# Designing a minibinder against the NgoBV restriction endonuclease

Target, NgoBV from Mycoplasmatota (possibly a single domain): MKLNSNEIFRIFKNINWINKKGKIVFNMYDITVEINTPDIVGVVIEQWIKKYFILNNIYFRQPNNSQKYPDFYLSDSDYYDLLEIKTFHYPKGPSFDVANFDSYCESIKNEPFRLNADYLIFGYDIDKLGNIIIKDIWLKKIWEITGSSNRYPLKTQLKRNVIYNIRPNTYFRLYKNVEFKNLDDFINALYLTLKLYKGNKFADLWLETFKRNKTHFKFKKN

Starting binder, 63 residues: SEEEERALAEAEAKARAKARAKGRSTNFKVNTKELKLSPNKTLYFFDFIFEDGDELPILILVE

Backbone model:
Amino acid sequence: MKLNSNEIFRIFKNINWINKKGKIVFNMYDITVEINTPDIVGVVIEQWIKKYFILNNIYFRQPNNSQKYPDFYLSDSDYYDLLEIKTFHYPKGPSFDVANFDSYCESIKNEPFRLNADYLIFGYDIDKLGNIIIKDIWLKKIWEITGSSNRYPLKTQLKRNVIYNIRPNTYFRLYKNVEFKNLDDFINALYLTLKLYKGNKFADLWLETFKRNKTHFKFKKN
Amino acid sequence: SEEEERALAEAEAKARAKARAKGRSTNFKVNTKELKLSPNKTLYFFDFIFEDGDELPILILVE
């Protein structure tokens, strides 16, 4: 069955997660290790989602190993129905990397259809017995999970004046604090960040190239 | 409903096939939920709970 991102979100949102505990276990040579580090939990949840799709004959494709996005293609289109999976430790709040800043800017300049991606976000907790419990799930566009900061119009991970990753706005869970109302607000925040970080000439060329490619790519919704 | 009963019969056949493939009992309890995706598109959730406590989620889409 072919399902879009909203239908998949409604499936997972409809699960009664309180009774669907998971545990990550590695067994080798009759030695058993329980694992719950955040990086591993995220990878396992993504693999679990893939198996859930296979089990239920939910159609998907995946990019080759050299391509960094999307986690899933939900249709035959390379331009629409793009799904990204993100996870975070629910009690600690959203601390995941949305995307590498430099790579993302280059990617959407050349491939503006990446902006069509939906982010399916899982907030998990770990109980006293080491069980993984899904606490909540969101479906968001990139402009709905990002926001501004004091230093830059787009919130980023900054180390010694170098921008590494685009970071989430911690308020996306509350539905009341949407800082970017649409794609254009997000693109403007990205452009202004590039102006401040890489200079006017770089940012203007980036925006011009993005607009040209957005016009010339077939953004057909099939 | 007749639609839900047909969906359940299909899901039970799948659940029993998977149980046999793993060499486990085909005795289970089932929890059913429905989700209307659109006026012409209903998704049935069947959670099969086997005697060993394992759970198997089967989805049946009806258009």

The site comprised the target's helical residues E7, R10, I11, N14, Y52, L55 and N56, along with loop residues M1, K2, L3, I15, N19, K20 and I58. The binder faced it with three strands and a helix. All structures and binding effects here were computed, not measured, and may be mistaken.

Mutations always refer to the binder. The baseline is the best design so far, initially the starting sequence.

## The strands facing target K20, Y52 and R10

The first variant combined D47->N, E55->T and I58->T. Binder D47 and E55 had formed salt bridges with target K20, while I58 had grazed target N56. Predicted binding was much weaker, and no reliable pose emerged. Neutralizing the acids beside a lysine was a plausible cause, though the I58 mutation could have contributed.

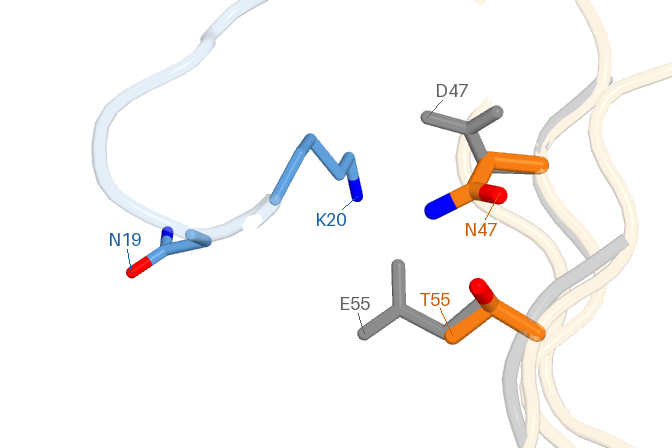
D47->N and E55->T near target N19 and K20, overlaid on the earlier pose, with old side chains gray, new ones orange and target residues blue. Each close-up shows one of several predicted models, with close polar atoms joined by dashes; a bond that most other predictions lack is treated as absent in the text.

P57->E replaced a strand 3 proline that rested against target Y52 and L55. The variant scored far below the baseline and could not be placed with confidence. A carboxylate probably suited this hydrophobic patch poorly.

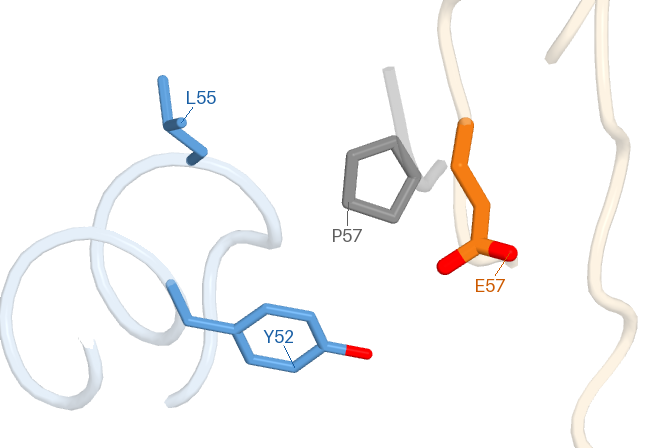
P57->E beside target Y52 and L55.

Next came L35->E, D47->E and E55->R. Binder L35 had packed against target R10, and the two acids had paired with target K20. The combination was expected to reduce affinity sharply, and its binding mode was uncertain. An arginine might have repelled K20, but the loss of leucine packing was another candidate.

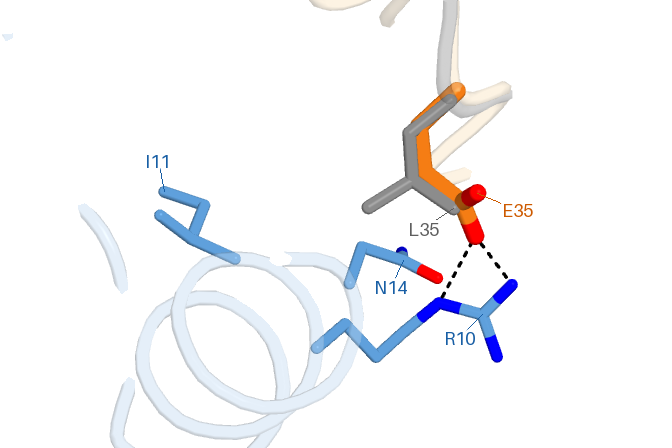
L35->E with target R10, I11 and N14.

P57->A put a small nonpolar residue in place of the proline against target Y52 and L55. It was predicted to weaken binding greatly, leaving no dependable pose. Since both alanine and glutamate fared badly, proline's ring or its restraint on the backbone likely mattered, beyond simply being uncharged.

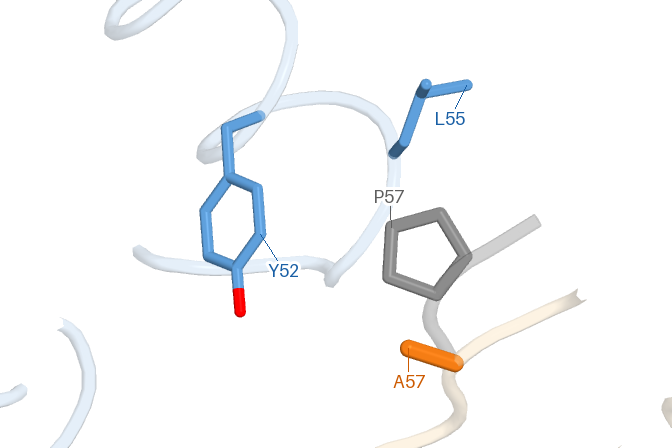
P57->A beside target Y52 and L55.

## The binder helix and strand 1

K18->Y changed a helix residue that had leaned on target L55. This variant far outperformed the starting design in silico and became the baseline. The tyrosine made no persistent target contact, although binder L35 now also reached target N14. These contacts did not readily explain so large a gain.

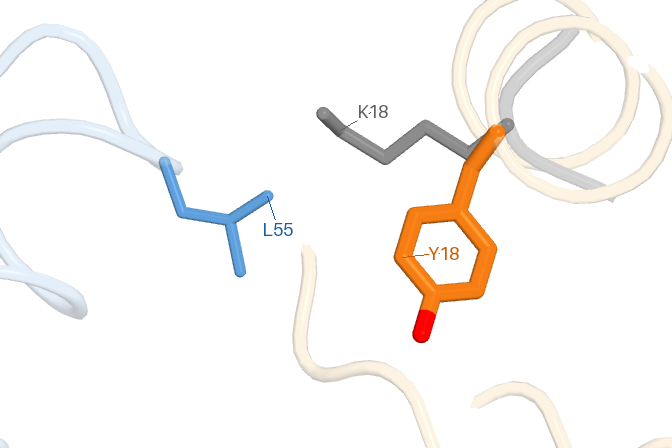
K18->Y near target L55.

L37->E altered a strand 1 leucine that packed against target E7 and R10, with its backbone hydrogen-bonded to R10. Predicted binding fell far below the baseline, with no trustworthy pose. Glutamate might have paired with R10, but repulsion from E7 and the loss of nonpolar packing presumably counted for more.

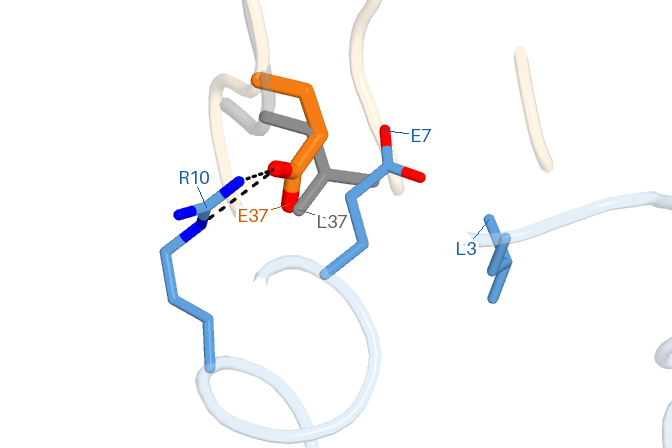
L37->E among target L3, E7 and R10.

Another variant carried K33->H, L37->F and L61->I. Binder K33 had packed against target N14 and hydrogen-bonded to it, including its backbone. L37 had lain against target E7 and R10, and L61 against target M1. The set was predicted to weaken binding.

F37 kept the leucine's contacts and I61 added target L3, but H33 only brushed N14, and binder L59 lost target Y52. The missing N14 hydrogen bonds were a reasonable suspect, though no mutation was tested alone.

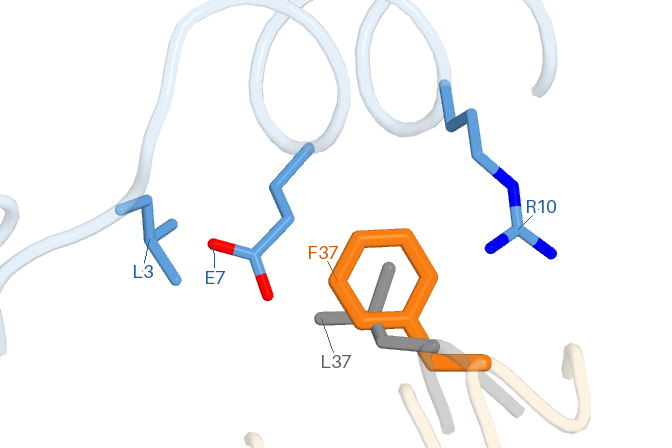
L37->F among target L3, E7 and R10.

## Strand 3 along target N56

L59->R replaced a leucine that packed against target I11, Y52 and N56 and made a backbone hydrogen bond to N56. The expected affinity dropped steeply. Arginine contacted target M1 and hydrogen-bonded to N56, but no longer touched I11 or Y52.

The surrounding contacts shifted too. Binder L35 and L37 picked up target I11, and L43 reached target M1. Meanwhile, binder K33 lost its bond to the target N14 backbone, L35 lost target R10, and F45 lost I11. The charged side chain apparently could not fill leucine's hydrophobic seat, and the interface rearranged.

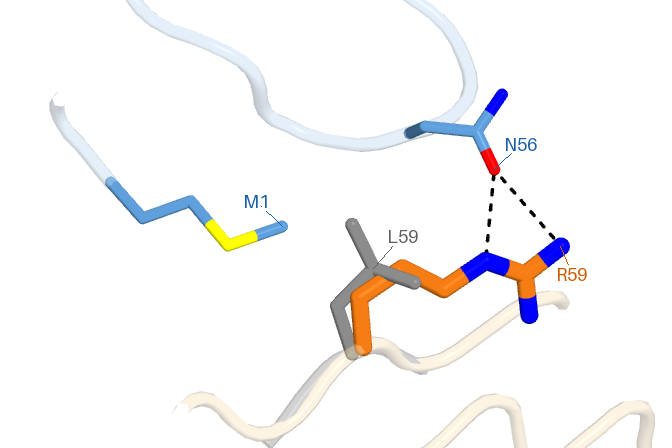
L59->R with target M1 and N56, the old binder overlaid on the new pose.

Next door, I58->E changed a residue that only skimmed target L55 and N56. It scored far below the baseline. Glutamate still grazed N56, while binder L59 lost its packing on target Y52. Swapping a strand-favoring hydrophobic residue for an acid may have unsettled this stretch of the binder.

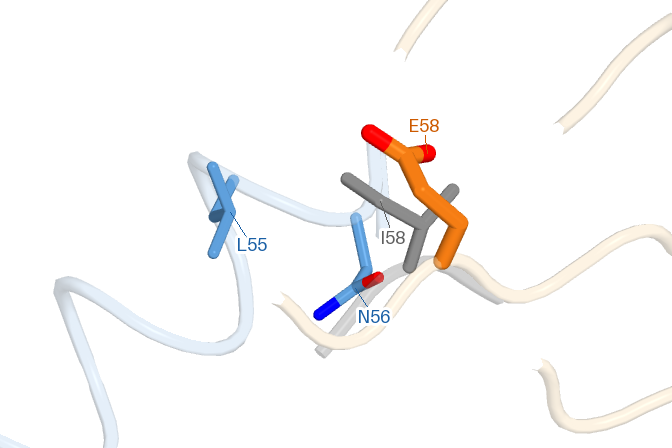
I58->E near target L55 and N56.

## The surface around target I11 and N14

L35->Q put a polar amide where leucine had packed against target R10 and N14. Predicted binding was much weaker. Glutamine touched the same residues, so the contacts alone gave no explanation. Perhaps burying an amide cost more than burying leucine.

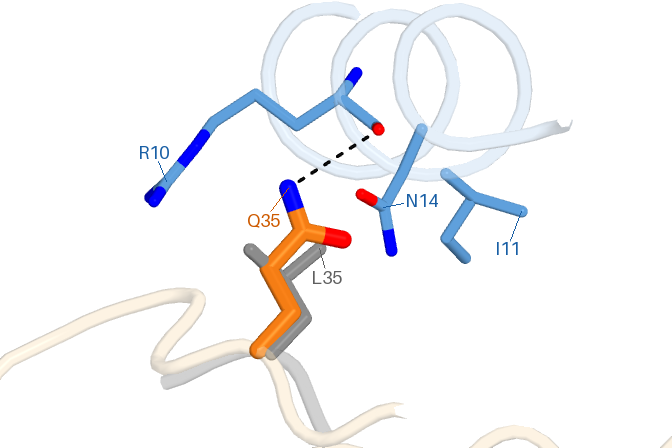
L35->Q with target R10, I11 and N14.

On strand 2, F45->E replaced an aromatic ring lying against target I11 and N14. The variant underperformed badly in silico. Glutamate hydrogen-bonded to N14 but gave up the packing, while binder L35 gained contact with I11. The new bond probably could not repay the loss of nonpolar cover over I11.

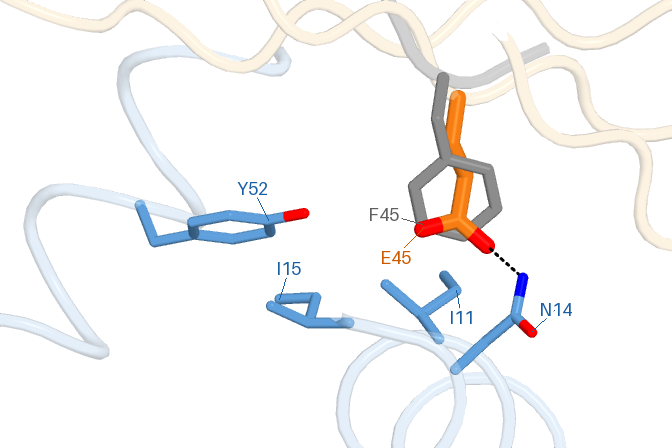
F45->E among target I11, N14, I15 and Y52.

L35->I, F45->L and E55->D were then tried together. The original residues had contacted target R10 and N14, target I11 and N14, and target K20, respectively. This combination was expected to reduce affinity greatly.

I35 kept its partners and added I11, and D55 preserved the salt bridge. L45, however, lost I11 and N14 and only brushed target I15 and Y52. Leucine may have lacked the necessary reach, although its effect could not be separated from the other mutations.

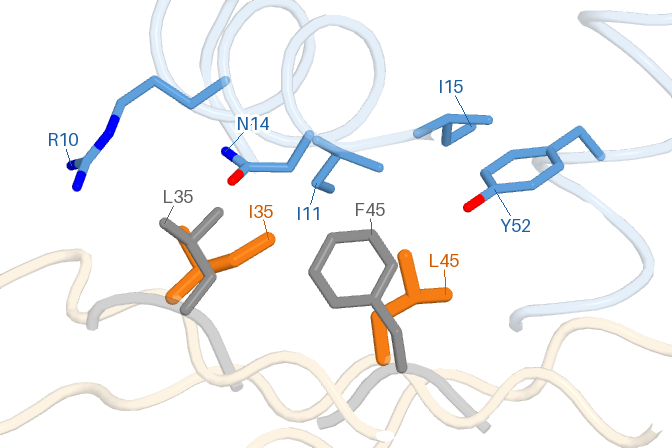
L35->I and F45->L with target R10, I11, N14, I15 and Y52.

F45->M offered a flexible, unbranched side chain in place of the ring against target I11 and N14. It scored above the baseline and was carried forward. Methionine retained both partners, and binder L35 gained I11. That L35 contact had also appeared in much lower-scoring variants, so it was not sufficient by itself. More likely, methionine fitted the surface better while preserving the packing that glutamate and leucine had lost.

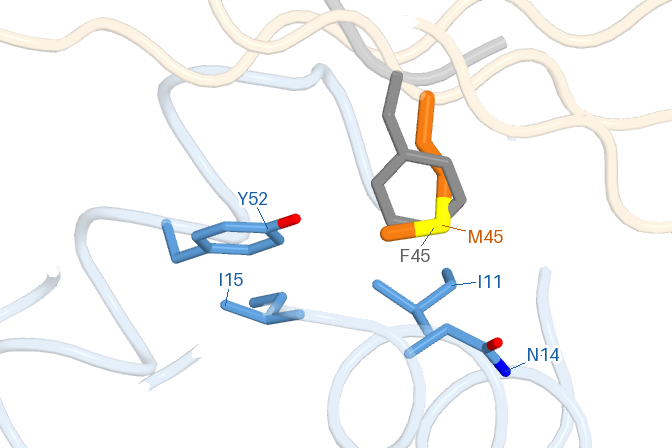
F45->M among target I11, N14, I15 and Y52.

## Around target L55 and the edges of the site

K14->R changed a binder helix residue with no lasting target contact. Predicted binding was essentially unchanged, so the lysine stayed. Arginine did hydrogen-bond to the backbone of target L55, but a bond at the rim may have offered little over one to water.

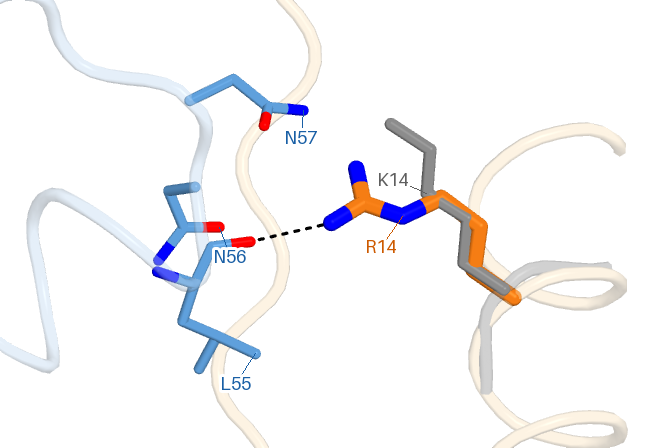
K14->R near target L55, N56 and N57.

E12->K, D54->T and I58->L followed as a group. Binder E12 and D54 had no stable target contacts, and I58 just reached target N56. The variant was predicted to strengthen binding and became the baseline with all three mutations.

K12 and T54 made no steady contact either, whereas L58 packed against target L55. That leucine pairing was a plausible benefit, but the other mutations also made the binder less negative, and none could be credited individually.

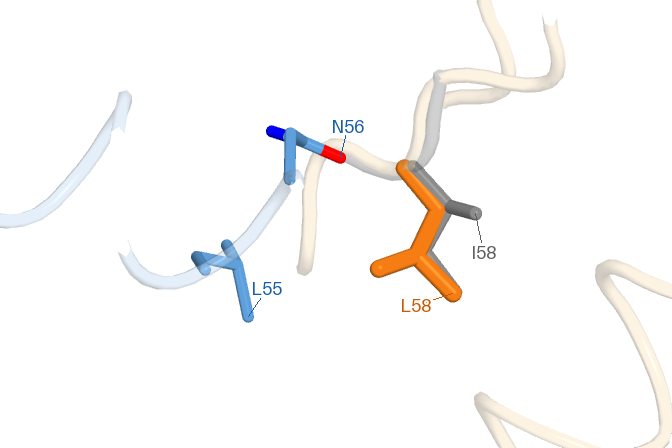
I58->L beside target L55 and N56.

K41->R, D47->N and L56->P were also combined. Binder K41 had formed a salt bridge with target E7, D47 had done so with target K20, and L56 had packed against target L55. This variant scored far below the baseline.

R41 kept the E7 bridge and added a hydrogen bond to the target K2 backbone, and binder K33 gained one to target N14. However, N47 barely reached K20, and P56 had no steady contact. Those losses, perhaps compounded by proline distorting the strand, probably outweighed the additions.

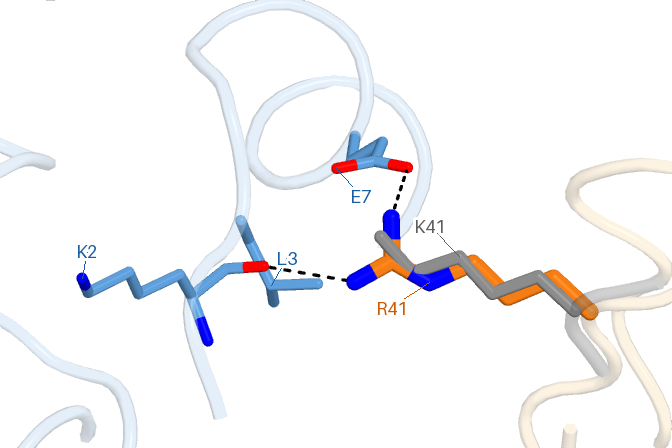
K41->R with target K2, L3 and E7.

## The resulting interface

The best design carried E12->K, K18->Y, F45->M, D54->T and I58->L. Its predicted binding was much stronger than the starting design's, and its interface was modelled with confidence.

Final binder: SEEEERALAEAKAKARAYARAKGRSTNFKVNTKELKLSPNKTLYMFDFIFEDGTELPLLILVE

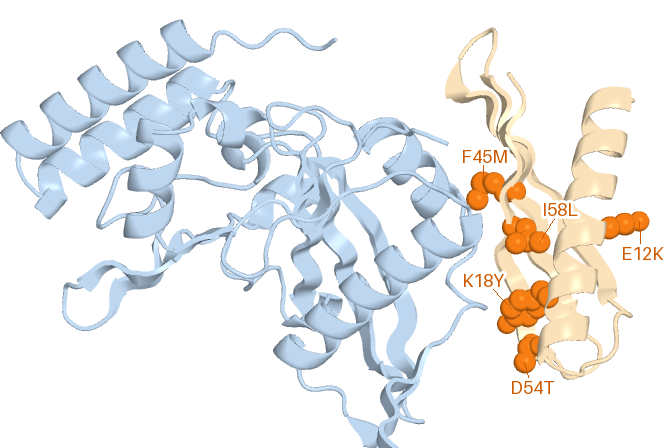
The final complex, with the target pale blue, the binder pale orange and the side chains that differ from the start as orange spheres.

The predictions favored nonpolar packing over target I11, Y52 and L55. On the binder, that meant methionine at 45, proline at 57 and leucine at 59, with leucines at 35 and 37 along the target helix bearing R10. Leucines at 43, 56, 58 and 61 extended this surface, although their individual contributions were not isolated. Tyrosine was strongly favored over lysine at 18, for unclear reasons.

Around that core, the favored designs kept binder D47 and E55 beside target K20, K41 beside target E7, and K33 against target N14. They also kept backbone hydrogen bonds from binder 36 and 37 to target R10, and from 57 and 59 to target N56. The support for these polar contacts was less direct, since their side chains were only mutated in combinations.

The predictions argued against glutamate at binder positions 37, 45, 57 and 58, glutamine at 35, alanine at 57 and arginine at 59. Above all, they disfavored giving up hydrophobic packing in exchange for a charge or an extra hydrogen bond.